Reshaping a nanobody against a bacterial SH3b domain

The target was an SH3b domain-containing protein from Alphaproteobacteria. Its site was a patch of strands and loops where charged and polar side chains mixed with greasy ones. The binder was a nanobody of 118 residues. All structures and effects here came from computer prediction, and none was confirmed by experiment.

Target sequence: MLIAVFMAISVALPSKNGVAASSDVPRFVSLSSDKVNVRVGPGKRYPISWVYVRSGWPVEVIAEYERWRQIRDVEGATGWIHTNLLSNRRTILITNKQRPVYEEADGDSPVILLVDPGVQGKLLECNGFWCEVEIAGNKGWLKAAHFYGVFENEKIR

Starting nanobody: QVQLVESGGGLVRPGGSLRLSCAASGSIDGIASMGWYRQAPGKQRELVARIYYFSPNEYADSVKGRFTISRDNAKNAVYLQMNSLKPEDTAVYYCNAKHHGLPPQEYWGQGTQVTVSS

The predicted pose of the binder on its target:
Amino acid sequence: MLIAVFMAISVALPSKNGVAASSDVPRFVSLSSDKVNVRVGPGKRYPISWVYVRSGWPVEVIAEYERWRQIRDVEGATGWIHTNLLSNRRTILITNKQRPVYEEADGDSPVILLVDPGVQGKLLECNGFWCEVEIAGNKGWLKAAHFYGVFENEKIR
Amino acid sequence: QVQLVESGGGLVRPGGSLRLSCAASGSIDGIASMGWYRQAPGKQRELVARIYYFSPNEYADSVKGRFTISRDNAKNAVYLQMNSLKPEDTAVYYCNAKHHGLPPQEYWGQGTQVTVSS
């Protein structure tokens, strides 16, 4: 994994220096088109390696170069996508096996949906272990470990 | 913390078959993909096959048409069916799991020996 450590150095050398690498990397984004070319490098001159055909699919941005973003997907594949094909809207993808969606952020609350791997949803809120999502117009709570689209212990309001 | 346990290695004559198994336990919910690698004496470890949830399986050119990777999600297990074995397939075979997270992690089994010999 390459972190854009470079950006931390160029910046602000004020006394409270933390590393000023893009604090946004790594971050989750989603695909904004039903056809997204993924290239071997950051530019149209680089060959297309594969093509995503699912709008809304979550990916991690792990590096940036000009208007290009290096992403890593749910299966660990990496490549470069133009920023016009990405959205900052957060989404999720159910992974591994069928997962329960609960009425509350509590495993003892009623299950309102059972969702298969590959189902996408909107990410609404996270408290670290539980996230509120919207799937097919239904809001409910998933365990963060049961889907791709959030970082471990991530809090989102 | 994913543990991977391989089985099924052994000695076989050229043209024979073996089936390798890899059982995963621990934090399996976060597994993104699983695969088999091999390392022959004096060579670098190389990918043999990898299985994904949403993408086509991946195979090294040297094994296409002879090896098949498969998965049993109920058992959290991955298999490598190896047919038409050749002496150049002799190696230690390692199970690998890629686990998404921050940072992403890889886990390796301890390896199982496959020997193809007259």

Residues were numbered sequentially along each chain, without an antibody scheme. In the starting model, the nanobody's first binding loop, CDR1, reached the target's Asn96 and Arg99. CDR2 gathered around the target's Glu75, with its Phe54 lying against Trp57, Val74, Leu93 and Pro117. CDR3 touched the target's Pro26, Arg72, Tyr148 and Phe151. Every change was made in the nanobody, and each mutant was built on and compared with the best design so far.

Under Pro104→Val, predicted binding was impaired. This CDR3 proline had rested against the target's Arg72. Valine would have altered both that fit and the loop's stiffness, but the mutant could not be placed confidently, so the cause stayed unclear.

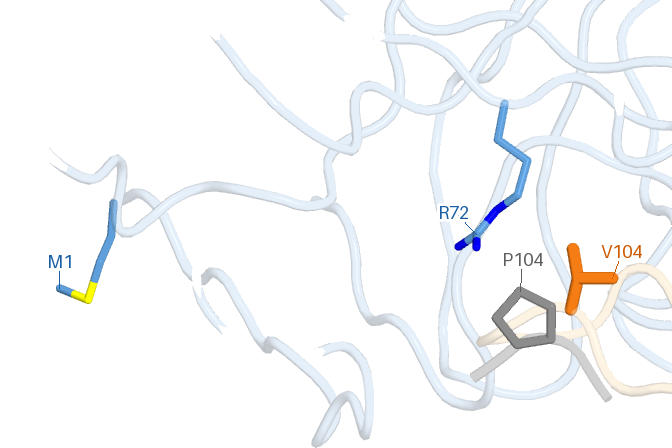
Pro104→Val near the target's Met1 and Arg72, with the old side chain gray, the new one orange and target residues blue. In every panel, a dashed line is a polar contact in that particular model; the text follows the consensus of the predictions, so the two can differ.

The Tyr53→Arg/His100→Tyr/Pro103→Asp/Pro104→Ala mutant had a looser predicted grip. Tyr53 had hydrogen-bonded to the target's Glu75 and Asn96, His100 had leaned on Tyr148 and Pro104 on Arg72, while Pro103 had no regular partner. With no reliable pose, no single change could be blamed.

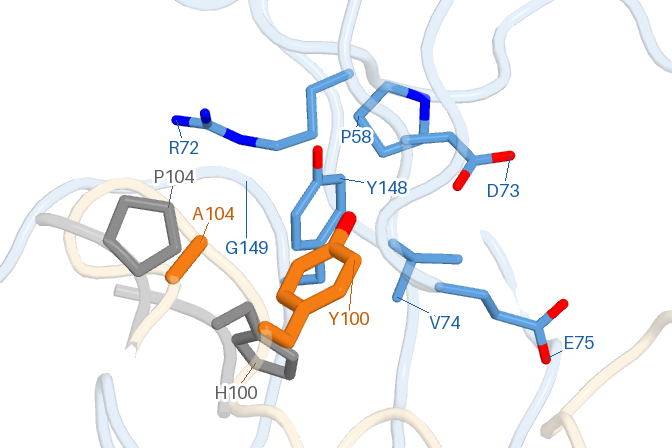
His100→Tyr and Pro104→Ala laid onto the earlier pose, near the target's Arg72, Val74, Glu75 and Tyr148.

In the Asp29→Phe mutant, the modelled interaction was weakened. Asp29, in CDR1, had formed a salt bridge with the target's Arg99, pairing opposite charges. Phenylalanine could not supply that charge, and the mutant's placement was uncertain.

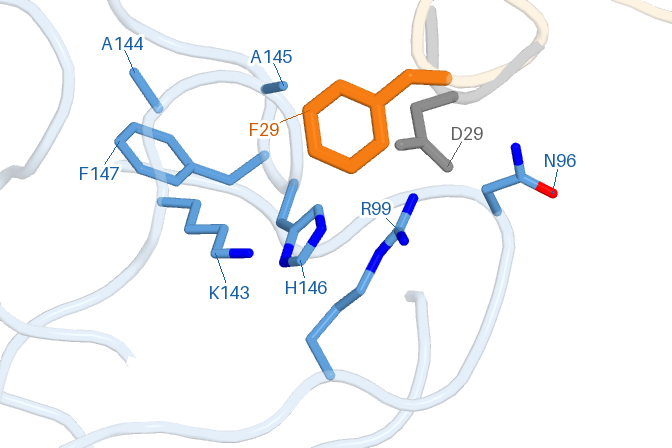
Asp29→Phe laid onto the earlier pose, near the target's Asn96, Arg99 and His146.

With Asp29→Tyr, the predicted hold was looser than that of the best design so far, again without a trustworthy pose. Tyrosine offered a hydroxyl able to hydrogen-bond, but this was apparently no substitute for a negative charge beside the target's Arg99.

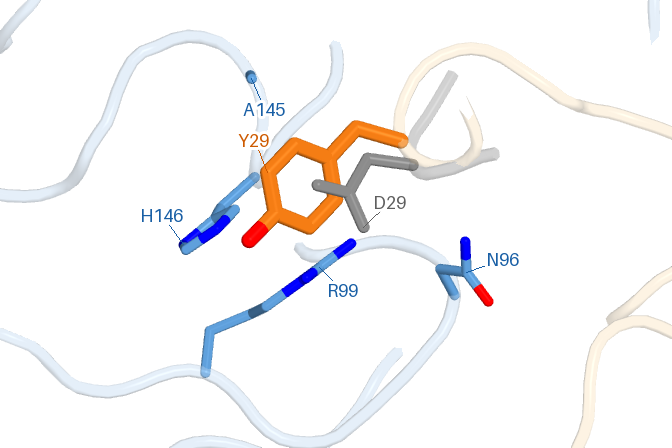
Asp29→Tyr laid onto the earlier pose, near the target's Asn96, Arg99, Ala145 and His146.

Asp29→Gln was predicted to be highly detrimental. Glutamine is polar but neutral, so the failure of the rings was probably more than a matter of bulk, and the lost salt bridge was the common thread. No dependable pose emerged to explain why this drop was larger.

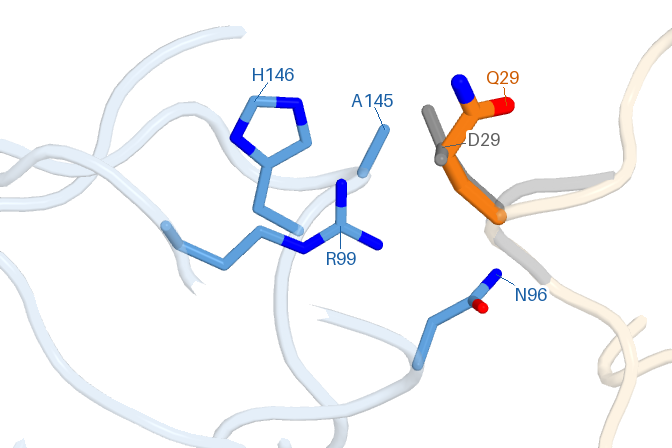
Asp29→Gln laid onto the earlier pose, near the target's Asn96, Arg99, Ala145 and His146.

The computed effect of His100→Leu on binding was negative. In CDR3, the histidine ring had lain against the target's Tyr148. Leucine lacks both a flat ring and polar atoms, either of which might have mattered, though the pose was too uncertain to tell.

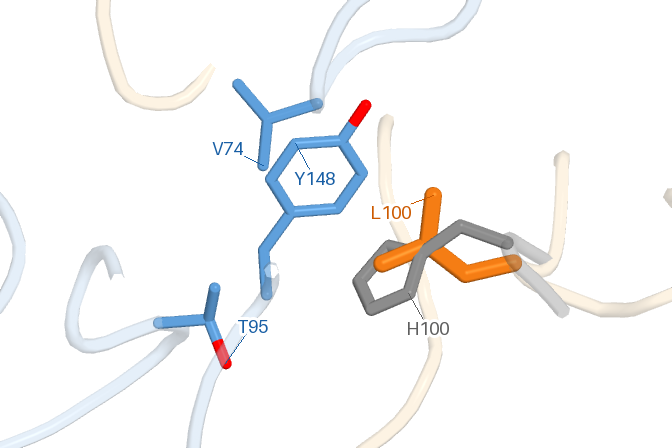
His100→Leu near the target's Val74, Thr95 and Tyr148.

Under Tyr52→Arg/Tyr53→Phe/Pro103→Leu/Pro104→Ser, binding was predicted to suffer. The changes replaced Tyr52's contact with the target's Glu75, removed the hydroxyl from Tyr53 beside Asn96, and took two prolines out of CDR3. Arginine might seem a natural partner for Glu75, but the mutant had no convincing pose, and its changes could not be judged separately. The starting design remained the best so far.

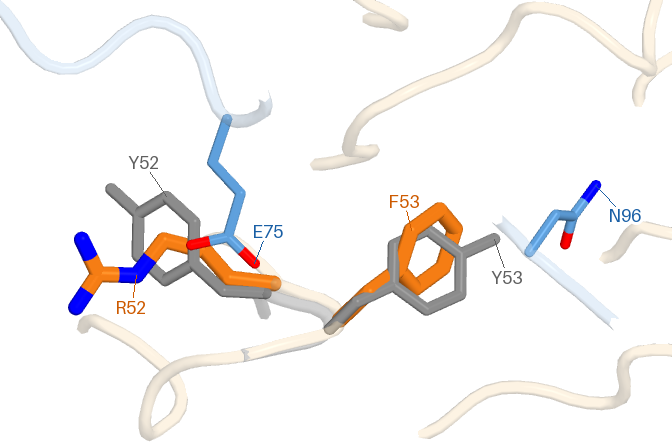
Tyr52→Arg and Tyr53→Phe near the target's Glu75 and Asn96.

The Pro104→His mutant's predicted grip was much tighter than before, and the change was carried forward. Surprisingly, the histidine gave up proline's contact with the target's Arg72 and found no consistent partner. Instead the nanobody shifted. The backbones of its Gly30 and Ile31 took over from Ile28 in hydrogen-bonding to the target's Asn96, and its Leu102 left Pro26 and Phe151. The benefit may have come from this reseating, although simply removing proline was not enough, as valine had shown.

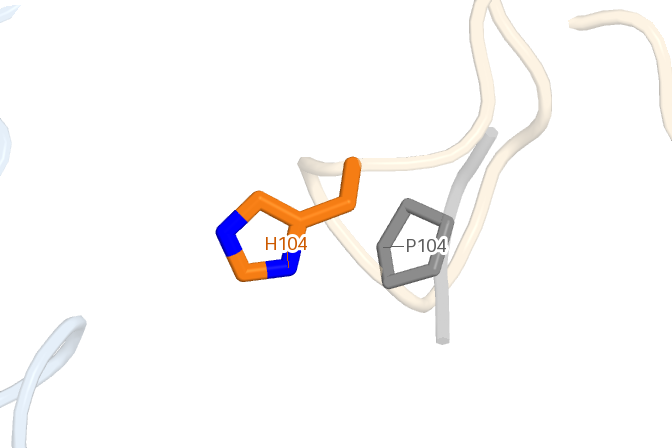
Pro104→His with the old binder laid onto the new pose and no target residue close enough to be drawn.

In the Lys98→His mutant, the predicted interaction was weakened. Lys98, in CDR3, had made no lasting contact, whereas histidine settled against the target's Glu75 and Gly76. But the pose moved. Although CDR1 gained contacts with the target's Asn96, Arg99 and Val74, hydrogen bonds were lost from the nanobody's Gly30 and Tyr53 to Asn96, and from its Ser55 backbone to Glu75. In this setting, the losses seemed to outweigh the gains.

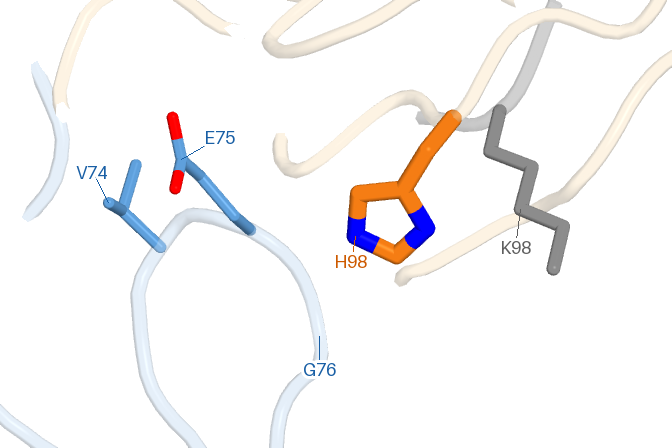
Lys98→His near the target's Val74, Glu75 and Gly76.

Judged against the best design so far, His100→Tyr gave a far looser modelled hold. His100 by now touched both Val74 and Tyr148 on the target. The larger ring may not have fitted with the surrounding loops as they stood, but there was no credible pose to check.

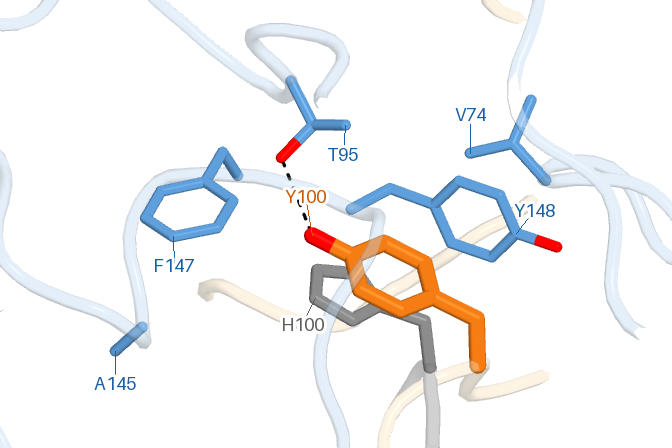
His100→Tyr near the target's Val74, Thr95, Phe147 and Tyr148.

For predicted binding, Tyr52→Ser was detrimental. The CDR2 ring had pressed against the target's Glu75, and serine hydrogen-bonded to it instead. As the nanobody moved, its Ile28, Asp29 and Ala32 gained contacts with Asn96, Thr95 and Val74, respectively. However, its Gly30 and Ile31 lost their backbone bonds to Asn96, and Tyr53 lost its own to Glu75. The new bond apparently did not pay for that rearrangement.

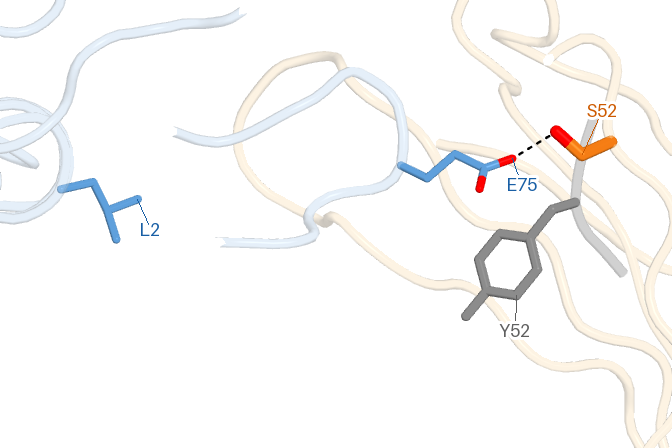
Tyr52→Ser near the target's Leu2 and Glu75.

The predicted effect of Tyr52→Gly was strongly negative. Glycine only grazed the target's Glu75. The pose shifted and the nanobody's Gly30 and Ile31 again let go of Asn96, a loss that new bonds from Ile28, Tyr53 and His100 did not seem to offset. Position 52 appeared to need a side chain that could engage Glu75.

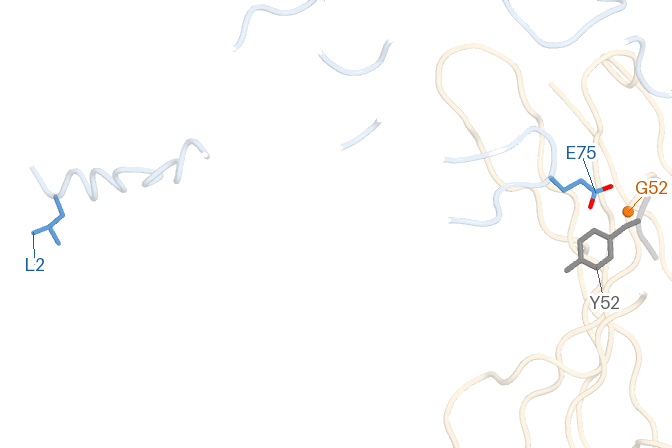
Tyr52→Gly near the target's Leu2 and Glu75.

Under Ser55→Glu, modelled binding was severely impaired. Ser55, in CDR2, had hydrogen-bonded to the target's Glu75 through both backbone and side chain. Swapping a small donor for a longer acid probably set two negative charges against each other, though the mutant's position could not be established.

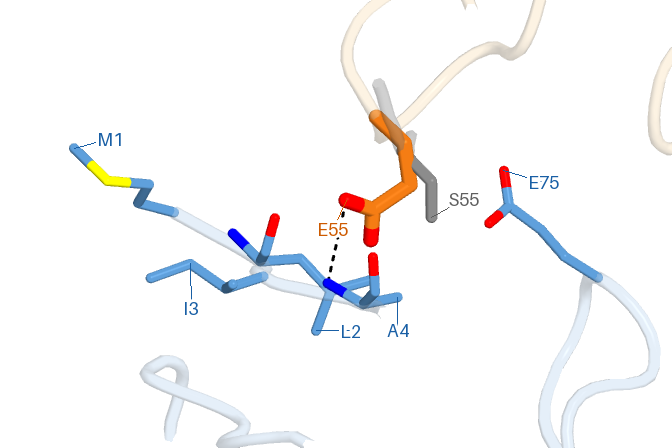
Ser55→Glu near the target's Glu75 and its Met1 to Ala4 stretch.

The Gly30→Ser mutant's expected grip was much looser. Serine merely brushed the target's Ala145, and the backbone bonds from nanobody positions 30 and 31 to Asn96 disappeared, while Ile28 picked up Asn96 and His100 reached Thr95. Glycine permits backbone angles that other residues resist, and CDR1 may have depended on that freedom.

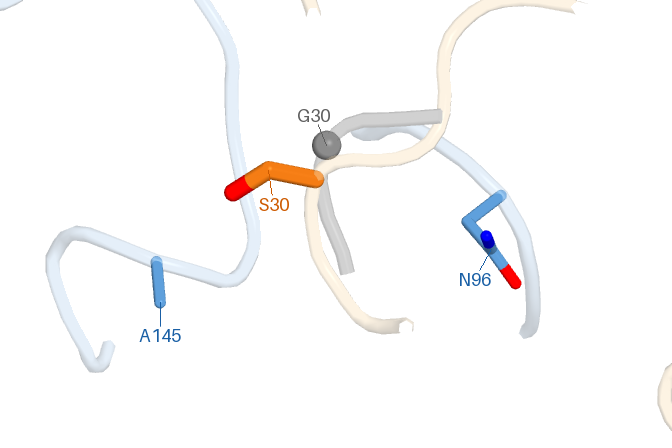
Gly30→Ser near the target's Asn96 and Ala145.

In the Tyr52→Ser/Lys98→His/His100→Tyr/Leu102→Met mutant, the predicted interaction was strengthened, and all four changes were kept. Ser52 hydrogen-bonded to the target's Glu75 in place of the old ring contact. His98 lay against Glu75 and Gly76 and bonded to the Gly76 backbone. Tyr100 retained histidine's contacts with Val74 and Tyr148, added Thr95, and hydrogen-bonded to both Thr95 and the Phe147 backbone. Met102 reached the target's Phe151, where leucine had lost touch.

The pose shifted as well. The nanobody's Asp29 gained a backbone bond to Thr95 and its Ala32 met Val74 and Glu75, while Gly30, Ile31 and Tyr53 lost backbone bonds. Three of these changes had each been predicted to hurt alone, and the fourth was never tried alone, so the credit belonged to the combination. Together they may have supported a pose that none could sustain singly.

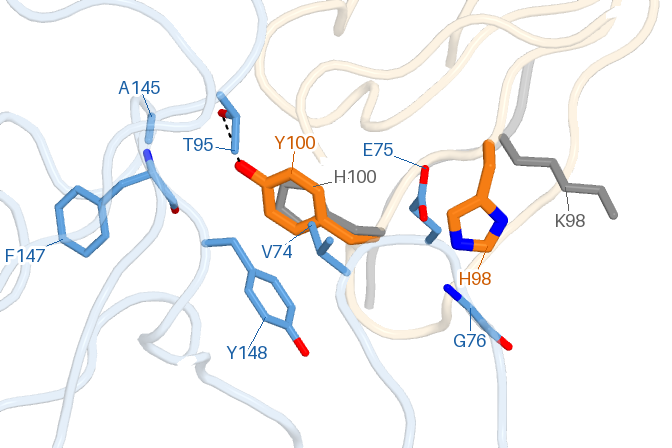
His100→Tyr and Lys98→His near the target's Val74, Glu75, Gly76, Thr95, Phe147 and Tyr148.

With Ser52→Asn, the predicted hold was neither firmer nor looser, and serine stayed. Asparagine kept the hydrogen bond to the target's Glu75 and also nestled against it. The nanobody's Ser33 gained a bond to Glu75 while its Ser55 lost one, which looked like an even trade.

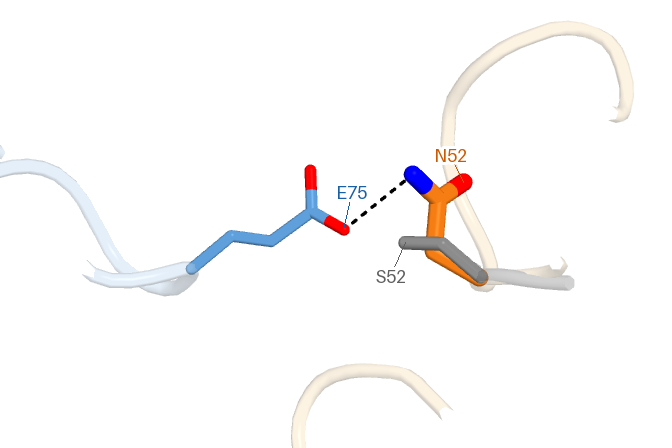
Ser52→Asn beside the target's Glu75.

Pro103→Gly was predicted to be beneficial and was carried forward. The proline had had no steady partner, and glycine only skimmed the target's Arg72, so the gain probably arose elsewhere. The nanobody's His104 now lay against Val74 and its Asp29 added a backbone bond to Arg99, although Met102 left Phe151. A more flexible CDR3 may have let the neighboring histidine settle onto the target.

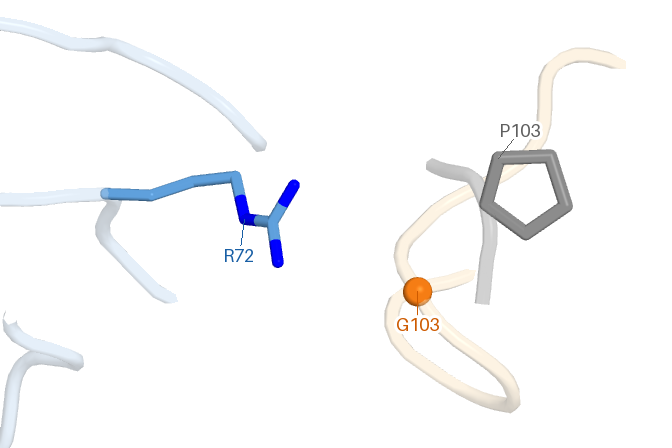
Pro103→Gly beside the target's Arg72.

The modelled effect of Asp29→Ser was negative. Serine kept the backbone bond to the target's Thr95 but lost both the salt bridge and the backbone bond to Arg99, and the nanobody's Phe54 slipped off Thr95. Even in this revised interface, the negative charge seemed to matter.

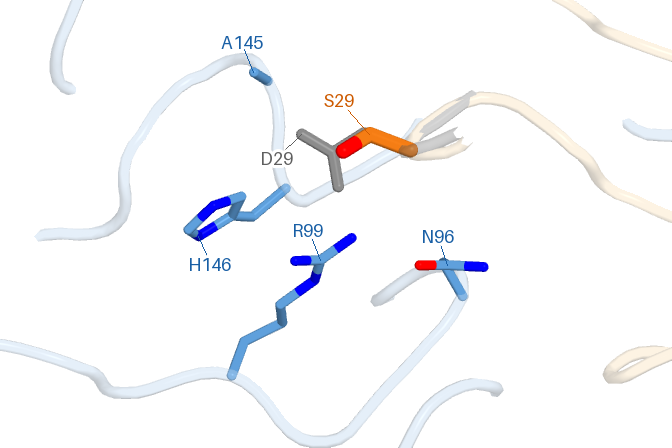
Asp29→Ser near the target's Asn96, Arg99, Ala145 and His146.

The best design overall therefore carried Tyr52→Ser/Lys98→His/His100→Tyr/Leu102→Met/Pro103→Gly/Pro104→His. Its predicted binding was far better than at the start, and its interface was modelled with confidence.

Final nanobody: QVQLVESGGGLVRPGGSLRLSCAASGSIDGIASMGWYRQAPGKQRELVARISYFSPNEYADSVKGRFTISRDNAKNAVYLQMNSLKPEDTAVYYCNAHHYGMGHQEYWGQGTQVTVSS

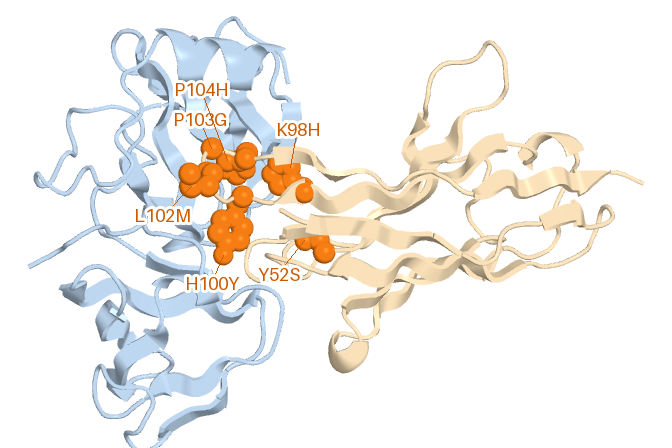
The whole final complex, with the target pale blue, the nanobody pale orange and side chains that differ from the start shown as orange spheres.

In CDR1, the predictions favored aspartate at nanobody position 29, facing the target's Arg99, and glycine at 30. In CDR2, they favored small hydrogen-bond donors around the target's Glu75: serine at 55 and, once CDR3 had changed too, serine or asparagine at 52. The nanobody's Phe54 covered the target's Trp57, Val74, Leu93 and Thr95, with Tyr53 against Pro117, though neither ring was tested alone.

In CDR3, the predictions favored rings with polar atoms: His98 against the target's Glu75 and Gly76, Tyr100 spanning Val74, Thr95 and Tyr148, and His104, which in the final model hydrogen-bonded to Glu60 and Arg72, next to a flexible Gly103. They disfavored neutral residues at 29, serine at 30, glycine at 52, an acid at 55, leucine at 100 and valine at 104. Ser52, His98 and Tyr100 were favored only as part of a set, introduced together with Met102.